# Mutating a nanobody against a bacterial YCII-related protein

The target is a bacterial YCII-related domain-containing protein: MKKQFVVFYFMKKEPEKIQKVVPSHVEYWKKRNLKKYMGGPFSDRSGGLITFEAENIEGATKIIMNDPFALENLIGNKWIKEWIVEHK

The starting nanobody, numbered sequentially along its chain: QVQLQESGGGLVQPGGSLRLSCTASESIFKNYAMGWYRQISGKERELVARINDLGFYTDYSDSVKGRFTITRDNTKNTVYLQMNSLKRGDTAVYYCNAKVYADGKIKEIWGQGTQVTVSS

Folding the sequences together gives this model.
């Protein structure tokens, strides 16, 4: 059974590098094409929220590690949790 | 124990080419970004190139952009570094690397290294 995960994250203060990497970050999630995916930046663009299905916390973590933002070490703080969705 | 294995190093003249190979275990190759680092004698290891698990996102150091190309072959669990227009300053031990998630933390996995020498 696949589980729903949520990733809540904040970006480091590297606006020029972040802008250069944004297109690749967007393409990564498009190509990954995960079930029950929702994602986007916070309104102040300090970070964002991403949710998707994965087998377990290890699988969810591997998916985040391959995001161009993560590869470029542009993510500051982040939390990855399994989310029990009780109401939609 | 052997999770990453480099090959393809050697002696080459300036302006020449070499292709390095790194064969990885399936669990590493399928799940993680892979990269090439180098250690020039007397210096610390530095990133040369990296490619994500999907194969579309690549990152290169400024010193090798336009000369080196990283690619992956999913049928052989192998990542390649094509090195063109080699310079004496490219002389180094080249290492394959992956950052893997195990035991609740990120661990770095390194190959044994392959020597590239650019000399007349």
């Amino acid at each position: 059974m696949k589980k729903q995960f949520v990733v809540f994250y904040f970006m480091k203060k590297e606006p020029e590098k972040i802008q250069k990497v944004v297109p690749s970050h967007v393409e990564y999630w498009k190509k990954r094409n995960l079930k029950k995916y929702m994602g986007g930046p916070f309104s102040d663009r300090s970070g964002g929220l991403i949710t998707f299905e994965a087998e377990n916390i290890e699988g969810a973590t591997k998916i985040i590690m391959n995001d161009p933002f993560a590869l470029e070490n542009l993510i500051g703080n982040k939390w990855i949790k399994e989310w029990i969705v009780e109401h939609k | 124990q052997v999770q990453l294995q480099e090959s393809g190093g050697g002696l080459v003249q300036p302006g020449g080419s070499l292709r390095l190979s790194c064969t990885a275990s399936e669990s590493i190759f399928k799940n993680y970004a892979m990269g090439w680092y180098r250690q020039i004698s007397g210096k610390e290891r530095e990133l040369v190139a990296r490619i994500n698990d999907l194969g579309f996102y690549t990152d290169y150091s400024d010193s090798v952009k336009g000369r080196f190309t990283i690619t992956r072959d999913n049928t052989k669990n192998t990542v390649y570094l094509q090195m063109n227009s080699l310079k004496r300053g490219d002389t180094a031990v080249y290492y394959c690397n992956a950052k893997v998630y195990a035991d609740g933390k990120i661990k770095e996995i390194w190959g044994q290294g392959t020597q590239v020498t650019v000399s007349s």

All structures and binding outcomes here are computed, not measured.

(1) Do D59F and Y101F make this nanobody a better binder? D59 in CDR2 sits near the target's like-charged E72, while Y101 in CDR3 rests on target E58, T61 and M65. Yes, the prediction improves, and this becomes the working design. F101 keeps those contacts, and F59 only grazes E72. Relief of charge repulsion is a plausible reason, though neither mutation is tested alone.

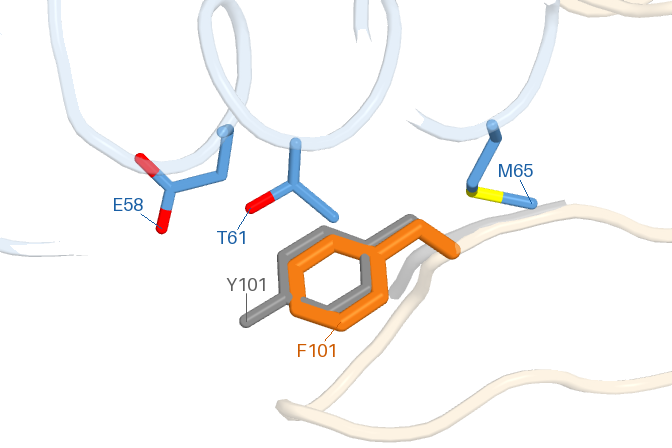
Y101F beside target E58, T61 and M65, with the old side chain gray, the new one orange and target residues blue. Each close-up shows one of several predicted models, with close polar atoms joined by dashes; the text follows the consensus of the predictions, so the two can differ.

(2) Is it correct to say that R50I with N52F outperforms the working design? In CDR2, R50 lies against target L71, hydrogen-bonds to its backbone and forms a salt bridge with E72; N52 brushes target Y28, N66 and L71. Incorrect; it is predicted to underperform badly. No reliable pose emerges. Isoleucine cannot make arginine's polar bonds, and phenylalanine may be too bulky for position 52.

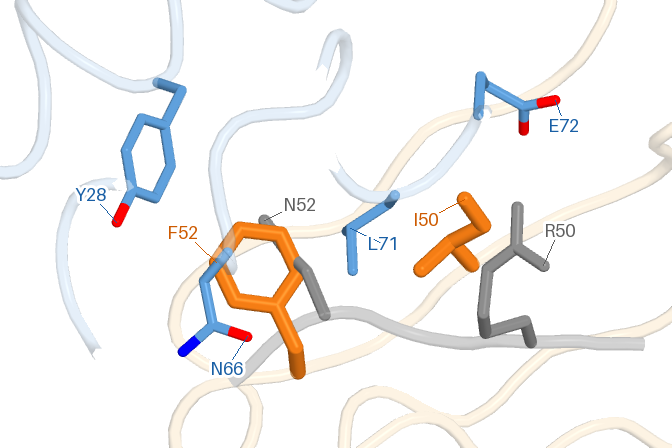
N52F and R50I with target Y28, N66, L71 and E72.

(3) If Y32I and I106M were made, would binding suffer? Y32 in CDR1 covers target K62 and M65, and I106 in CDR3 meets the same methionine. Yes, predicted binding suffers greatly. M106 still reaches M65, but I32 merely skims target N66, and the binder's F101 loses M65. The tyrosine may both cover this helix and support CDR3 beside it.

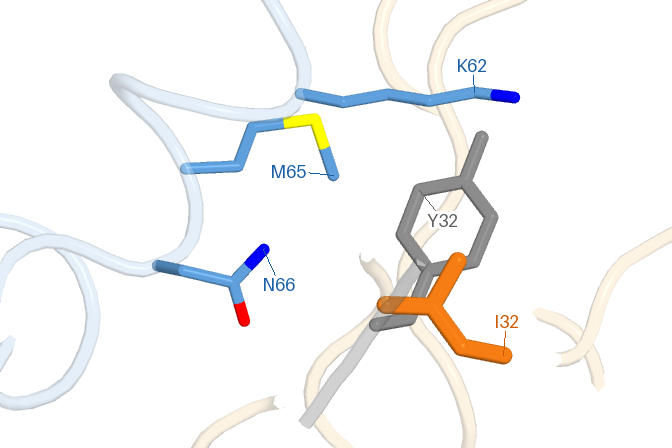
Y32I with target K62, M65 and N66.

(4) True or false: Y32N with F56L makes a weaker binder? Y32 rests on target K62 and M65, and F56 in CDR2 on target E27, Y28 and K31. True, it is modelled as weaker. N32 hardly reaches target K62 and N66, and L56 keeps only K31. Binder F59 settles against target E72, but binder N31 and A33 lose their packing on K62 and L71, and R50 its salt bridge. Removing both rings seems to loosen the surrounding interface.

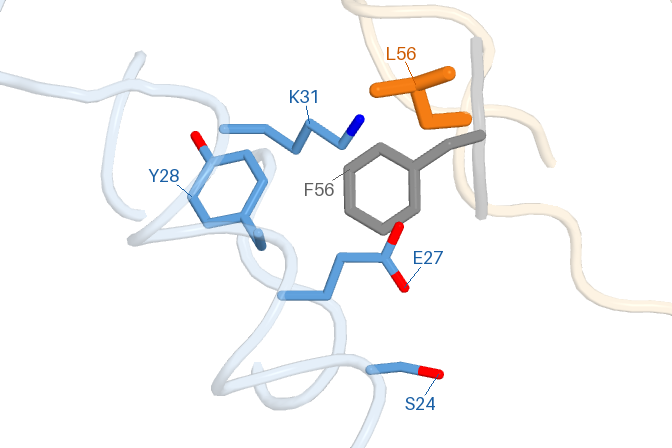
F56L with target S24, E27, Y28 and K31.

(5) May I ask whether Y32T and I106D reduce the nanobody's hold? Both old side chains touch target M65, and Y32 also touches K62. Yes, the computed hold is reduced. D106 keeps M65 and gains a salt bridge with target K78, but T32 only brushes K62 and N66, and binder R50 loses its bridge to E72. The new charge pair apparently cannot repay those losses.

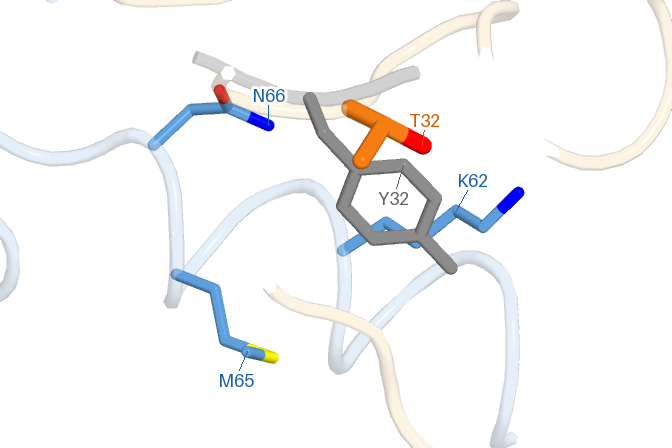
Y32T with target K62, M65 and N66.

(6) Do N52F and I106V make a better binder? N52 sits at the edge of contact with target Y28, N66 and L71, while I106 leans on target M65. No, the prediction is a far worse one, with no dependable pose. Valine is a small change, so suspicion falls on F52, shared with design 2. A residue that makes little contact may still have no room to grow.

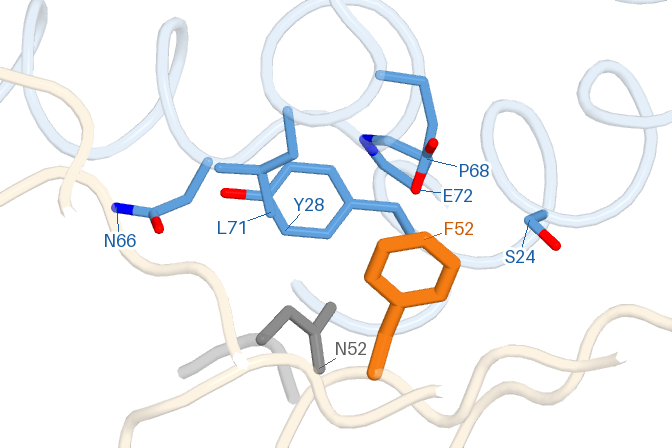
N52F with target S24, Y28, N66, P68, L71 and E72.

(7) Is it fair to say that Y32I with L54Y beats the working design? Y32 contacts target K62 and M65, and L54 in CDR2 nestles among target Y28, K31 and R32. No, it is predicted to fall far short. The complex cannot be modelled with confidence, so contacts offer no explanation. I32 has accompanied a large loss before, which leaves the effect of Y54 unclear.

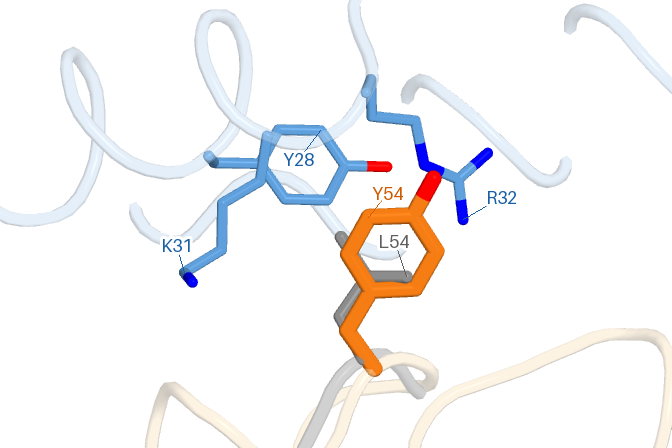
L54Y with target Y28, K31 and R32.

(8) Would binding suffer under Y32D and L54I? Y32 lies across target K62 and M65, and L54 against target Y28, K31 and R32. Yes, it is expected to suffer severely. D32 forms a salt bridge with K62, and I54 retains only Y28. Binder N52 and F59 gain packing on target N66 and E72, but the binder's A33 loses L71, F101 loses M65 and R50 loses its salt bridge. Complementary charge seems a poor substitute for the packing given up.

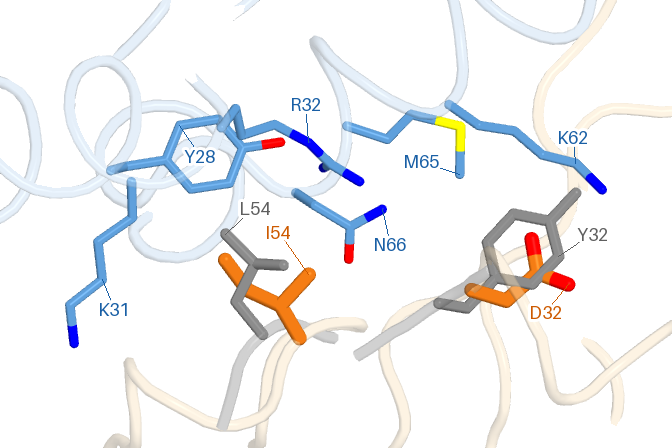
L54I and Y32D with target Y28, K31, R32, K62, M65 and N66.

(9) True or false: N52S with Y57F weakens binding? N52 lightly touches target Y28, N66 and L71; Y57 in CDR2 sits on target S24, P68 and E72 and hydrogen-bonds to that glutamate. True, predicted binding is much weaker, and no convincing pose is found. Phenylalanine lacks the hydroxyl that presumably bonds to E72, although shortening residue 52 could matter as much.

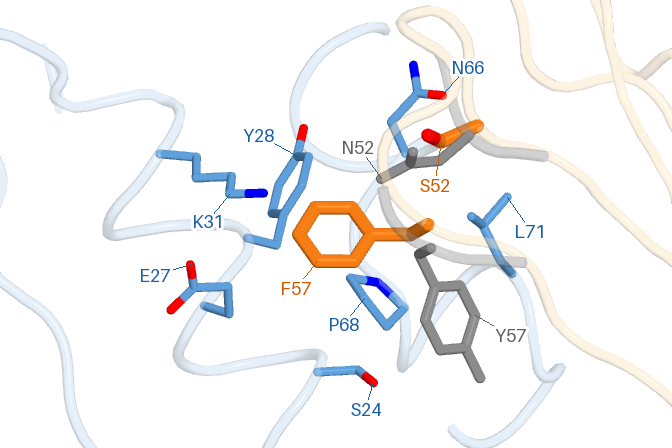
Y57F and N52S with target S24, E27, Y28, K31, N66, P68 and L71.

(10) Might R50E and I106K loosen the hold? R50 engages target L71 and pairs with E72, while I106 touches target M65. Yes, the modelled hold drops sharply. There is no trustworthy pose to inspect, but E50 would plausibly repel E72, and K106 would put a charge against the nonpolar methionine.

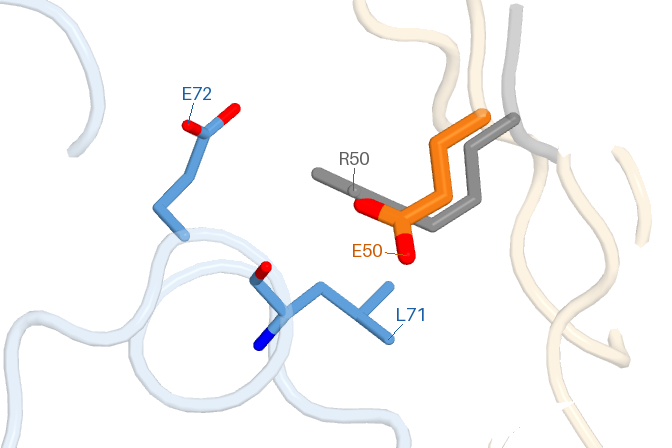
R50E with target L71 and E72.

(11) Do N31D and F56T improve the binder? N31 in CDR1 touches target K62 and makes a backbone hydrogen bond to N66; F56 spans target E27, Y28 and K31. Yes, they are predicted to, and both join the working design. D31 keeps the old contacts and adds a salt bridge with K62. T56 touches only K31, and binder R50 loses its bridge to target E72. The gain may come from pairing with K62 while binder Y32 stays in place, though the threonine could contribute too.

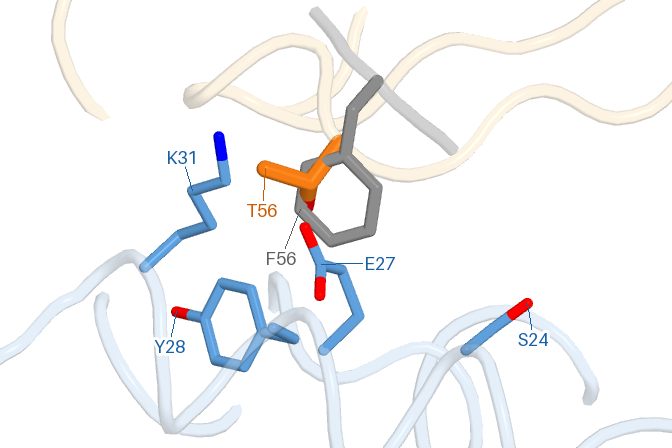
F56T with target S24, E27, Y28 and K31.

(12) Is it correct that L54D with Y57K outperforms this new working design? L54 contacts target Y28, K31 and R32; Y57 contacts target S24, P68, L71 and E72, with a hydrogen bond to the last. Incorrect; its computed performance is far poorer, and its placement is uncertain. The new charges look complementary to their target neighbours, but they probably cannot replace the nonpolar surface of a leucine and an aromatic ring.

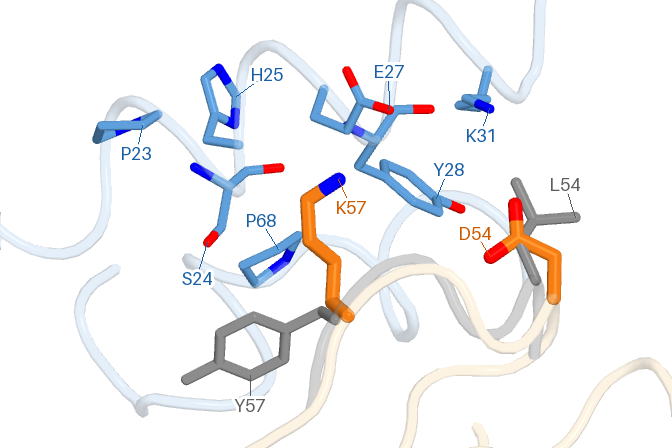
Y57K and L54D, laid onto the earlier design's pose, with target P23, S24, H25, E27, Y28, K31 and P68.

(13) If F29I and F101Y were made, would binding suffer? F29 in CDR1 has no consistent target contact, and F101 lies on target E58, T61 and M65. No, predicted binding improves, and both mutations are carried forward. The restored Y101 touches the same residues, and I29 likewise makes no lasting contact. The contacts do not explain the gain; an effect on the shape of CDR1 is one possibility.

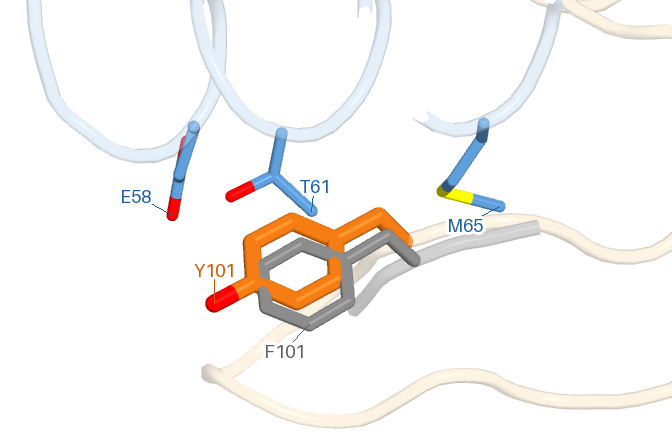
F101Y with target E58, T61 and M65.

(14) True or false: Y32W with Y101T weakens the binder? Y32 covers target K62 and M65, and Y101 covers target E58, T61 and M65. True, it becomes far weaker in the prediction. T101 touches T61, K62 and M65 and hydrogen-bonds to E58, as does the backbone of binder G104. However, W32 only grazes target N66, and binder Y57 loses target L71. Being aromatic seems insufficient at position 32, where shape may matter too.

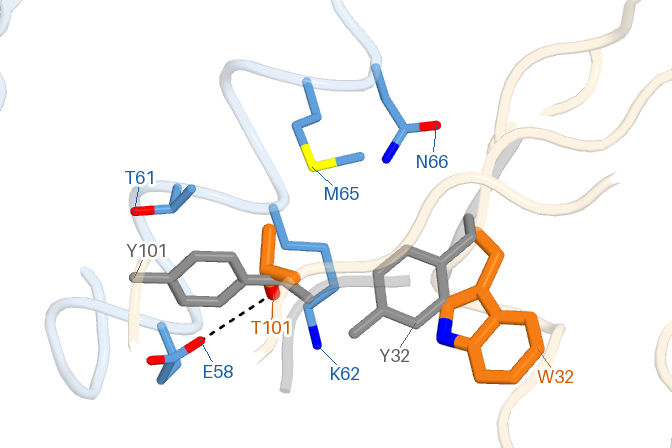
Y101T and Y32W with target E58, T61, K62, M65 and N66.

(15) May I ask whether V100P and Y101M reduce the hold? In CDR3, V100 just brushes target M65, while Y101 rests on E58, T61 and M65. Yes, the predicted hold is greatly reduced. P100 has no stable contact, and M101 trades target E58 for K62. Binder Y32 loses M65, and binder Y57 loses L71. Proline may bend the loop and disturb its neighbours, though its effect cannot be separated from the methionine's.

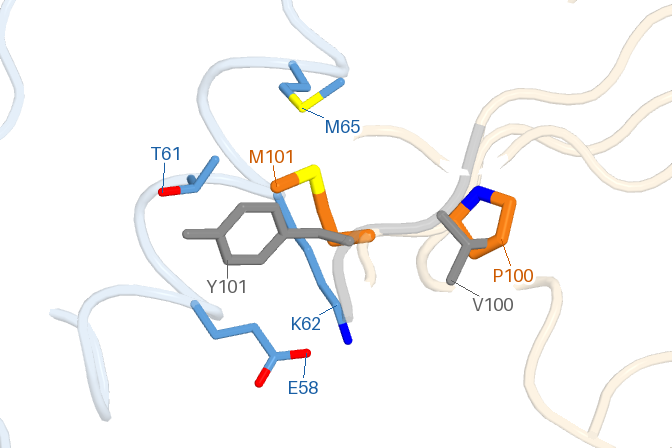
Y101M and V100P with target E58, T61, K62 and M65.

(16) Do Y32N and Y101W make a better binder? The two tyrosines share target M65, with Y32 also on K62 and Y101 on E58 and T61. No, it is modelled as far worse. W101 keeps its partners and adds K62, but N32 scarcely meets target K62 and N66, and binder D31 loses its salt bridge. A larger ring at 101 apparently cannot make up for the one missing at 32.

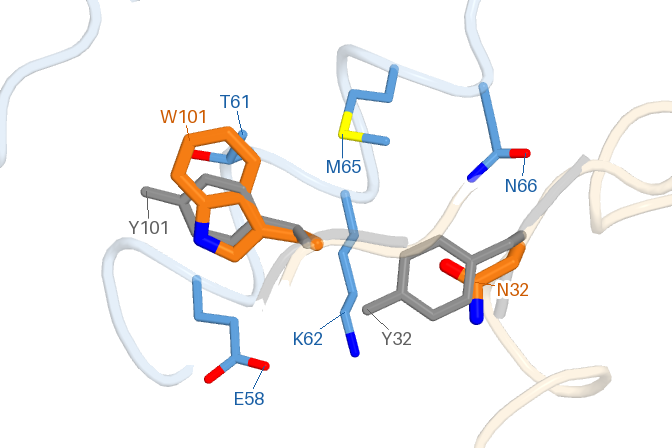
Y101W and Y32N with target E58, T61, K62, M65 and N66.

(17) Can we say that D53N with F59D outperforms the working design? D53 in CDR2 forms a salt bridge with target R32 and holds N66 through packing and both backbone and side-chain hydrogen bonds; F59 skims target E72. No, it is expected to do much worse. N53 keeps the packing and backbone bond but loses the bridge and the other hydrogen bond, while D59 returns a negative charge beside E72. Both electrostatic changes probably cost something.

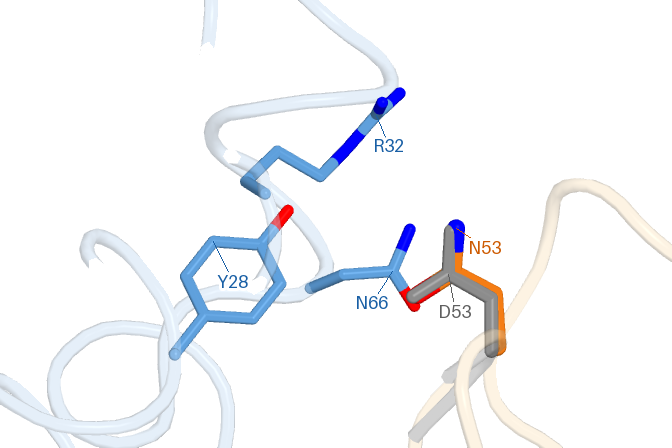
D53N with target Y28, R32 and N66.

(18) Would binding suffer with R50M and Y101I? R50 lies against target L71 and hydrogen-bonds to its backbone, and Y101 sits on target E58, T61 and M65. No, predicted binding holds about steady, and the working design stays unchanged. M50 loses the hydrogen bond but still meets L71, and I101 keeps the tyrosine's partners. Packing may be the main job at both positions, with flexible methionine standing in for arginine's long stem.

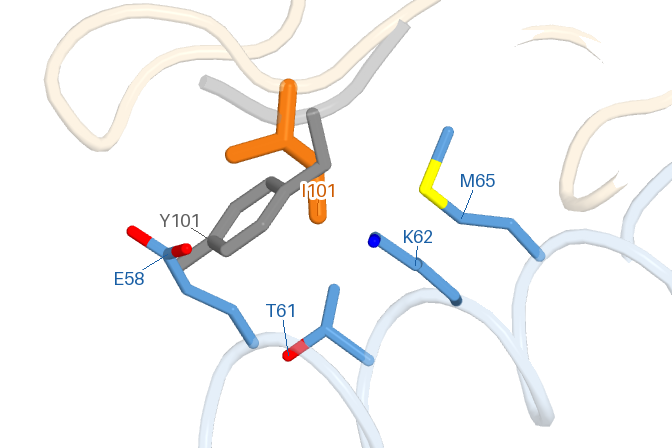
Y101I with target E58, T61, K62 and M65.

(19) True or false: D53N with T56N makes a weaker binder? D53 pairs with target R32 and hydrogen-bonds to N66, while T56 touches target K31. True, computed binding is far weaker. N53 again loses the salt bridge and one hydrogen bond, and N56 hardly reaches K31. Binder N52 loses a hydrogen bond to the backbone of target N66, and binder L54 slips off Y28 and K31. Two large losses sharing D53N suggest that its charge matters, though neither isolates it.

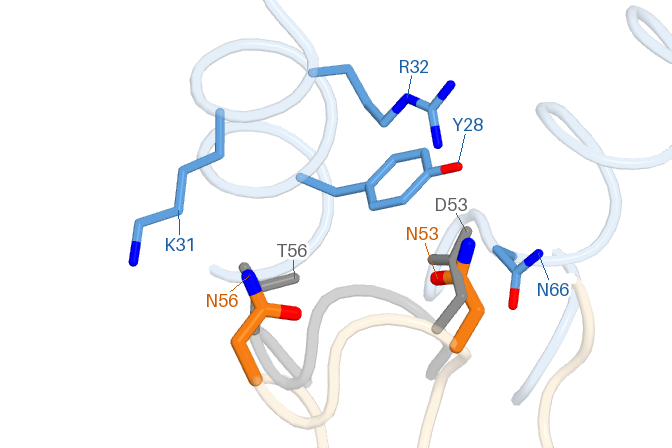
D53N and T56N with target Y28, K31, R32 and N66.

The best overall is design 13, which carries F29I, N31D, F56T and D59F. It is predicted to bind far better than the starting nanobody, with a confidently modelled interface.

Its sequence is: QVQLQESGGGLVQPGGSLRLSCTASESIIKDYAMGWYRQISGKERELVARINDLGTYTFYSDSVKGRFTITRDNTKNTVYLQMNSLKRGDTAVYYCNAKVYADGKIKEIWGQGTQVTVSS

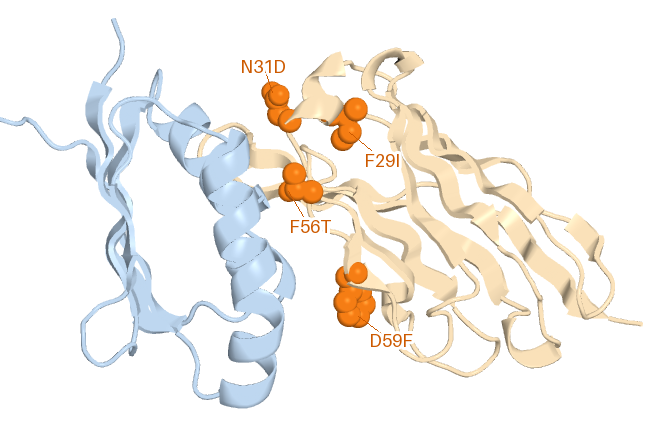
The final complex, with the target pale blue, the binder pale orange and side chains that differ from the start as orange spheres.

What, then, does this target want from a binder? Since mutations come in pairs, preferences at single positions are inferences. Along the target helix bearing K62 and M65, the predictions favor tyrosine at binder position 32, an aspartate at 31 to pair with K62, and packing from 101 and I106. Tyrosine, phenylalanine and isoleucine all appear acceptable at 101. The backbones of binder residues 31, 33 and 53 hydrogen-bond to target N66.

In CDR2, the predictions favor asparagine at 52 and aspartate at 53 around target N66 and R32, leucine at 54 against target Y28, K31 and R32, and tyrosine at 57 to bond with target E72. Position 50 suits a long side chain that reaches target L71, either arginine or methionine. Threonine suffices at 56, and an uncharged residue is favored at 59.

The changes to avoid, on these predictions, are replacing binder Y32, removing the charge at 53, adding bulk at 52, putting proline at 100 and placing acidic residues near target E72. New salt bridges look useful when they add to existing packing, and unhelpful when that packing is sacrificed.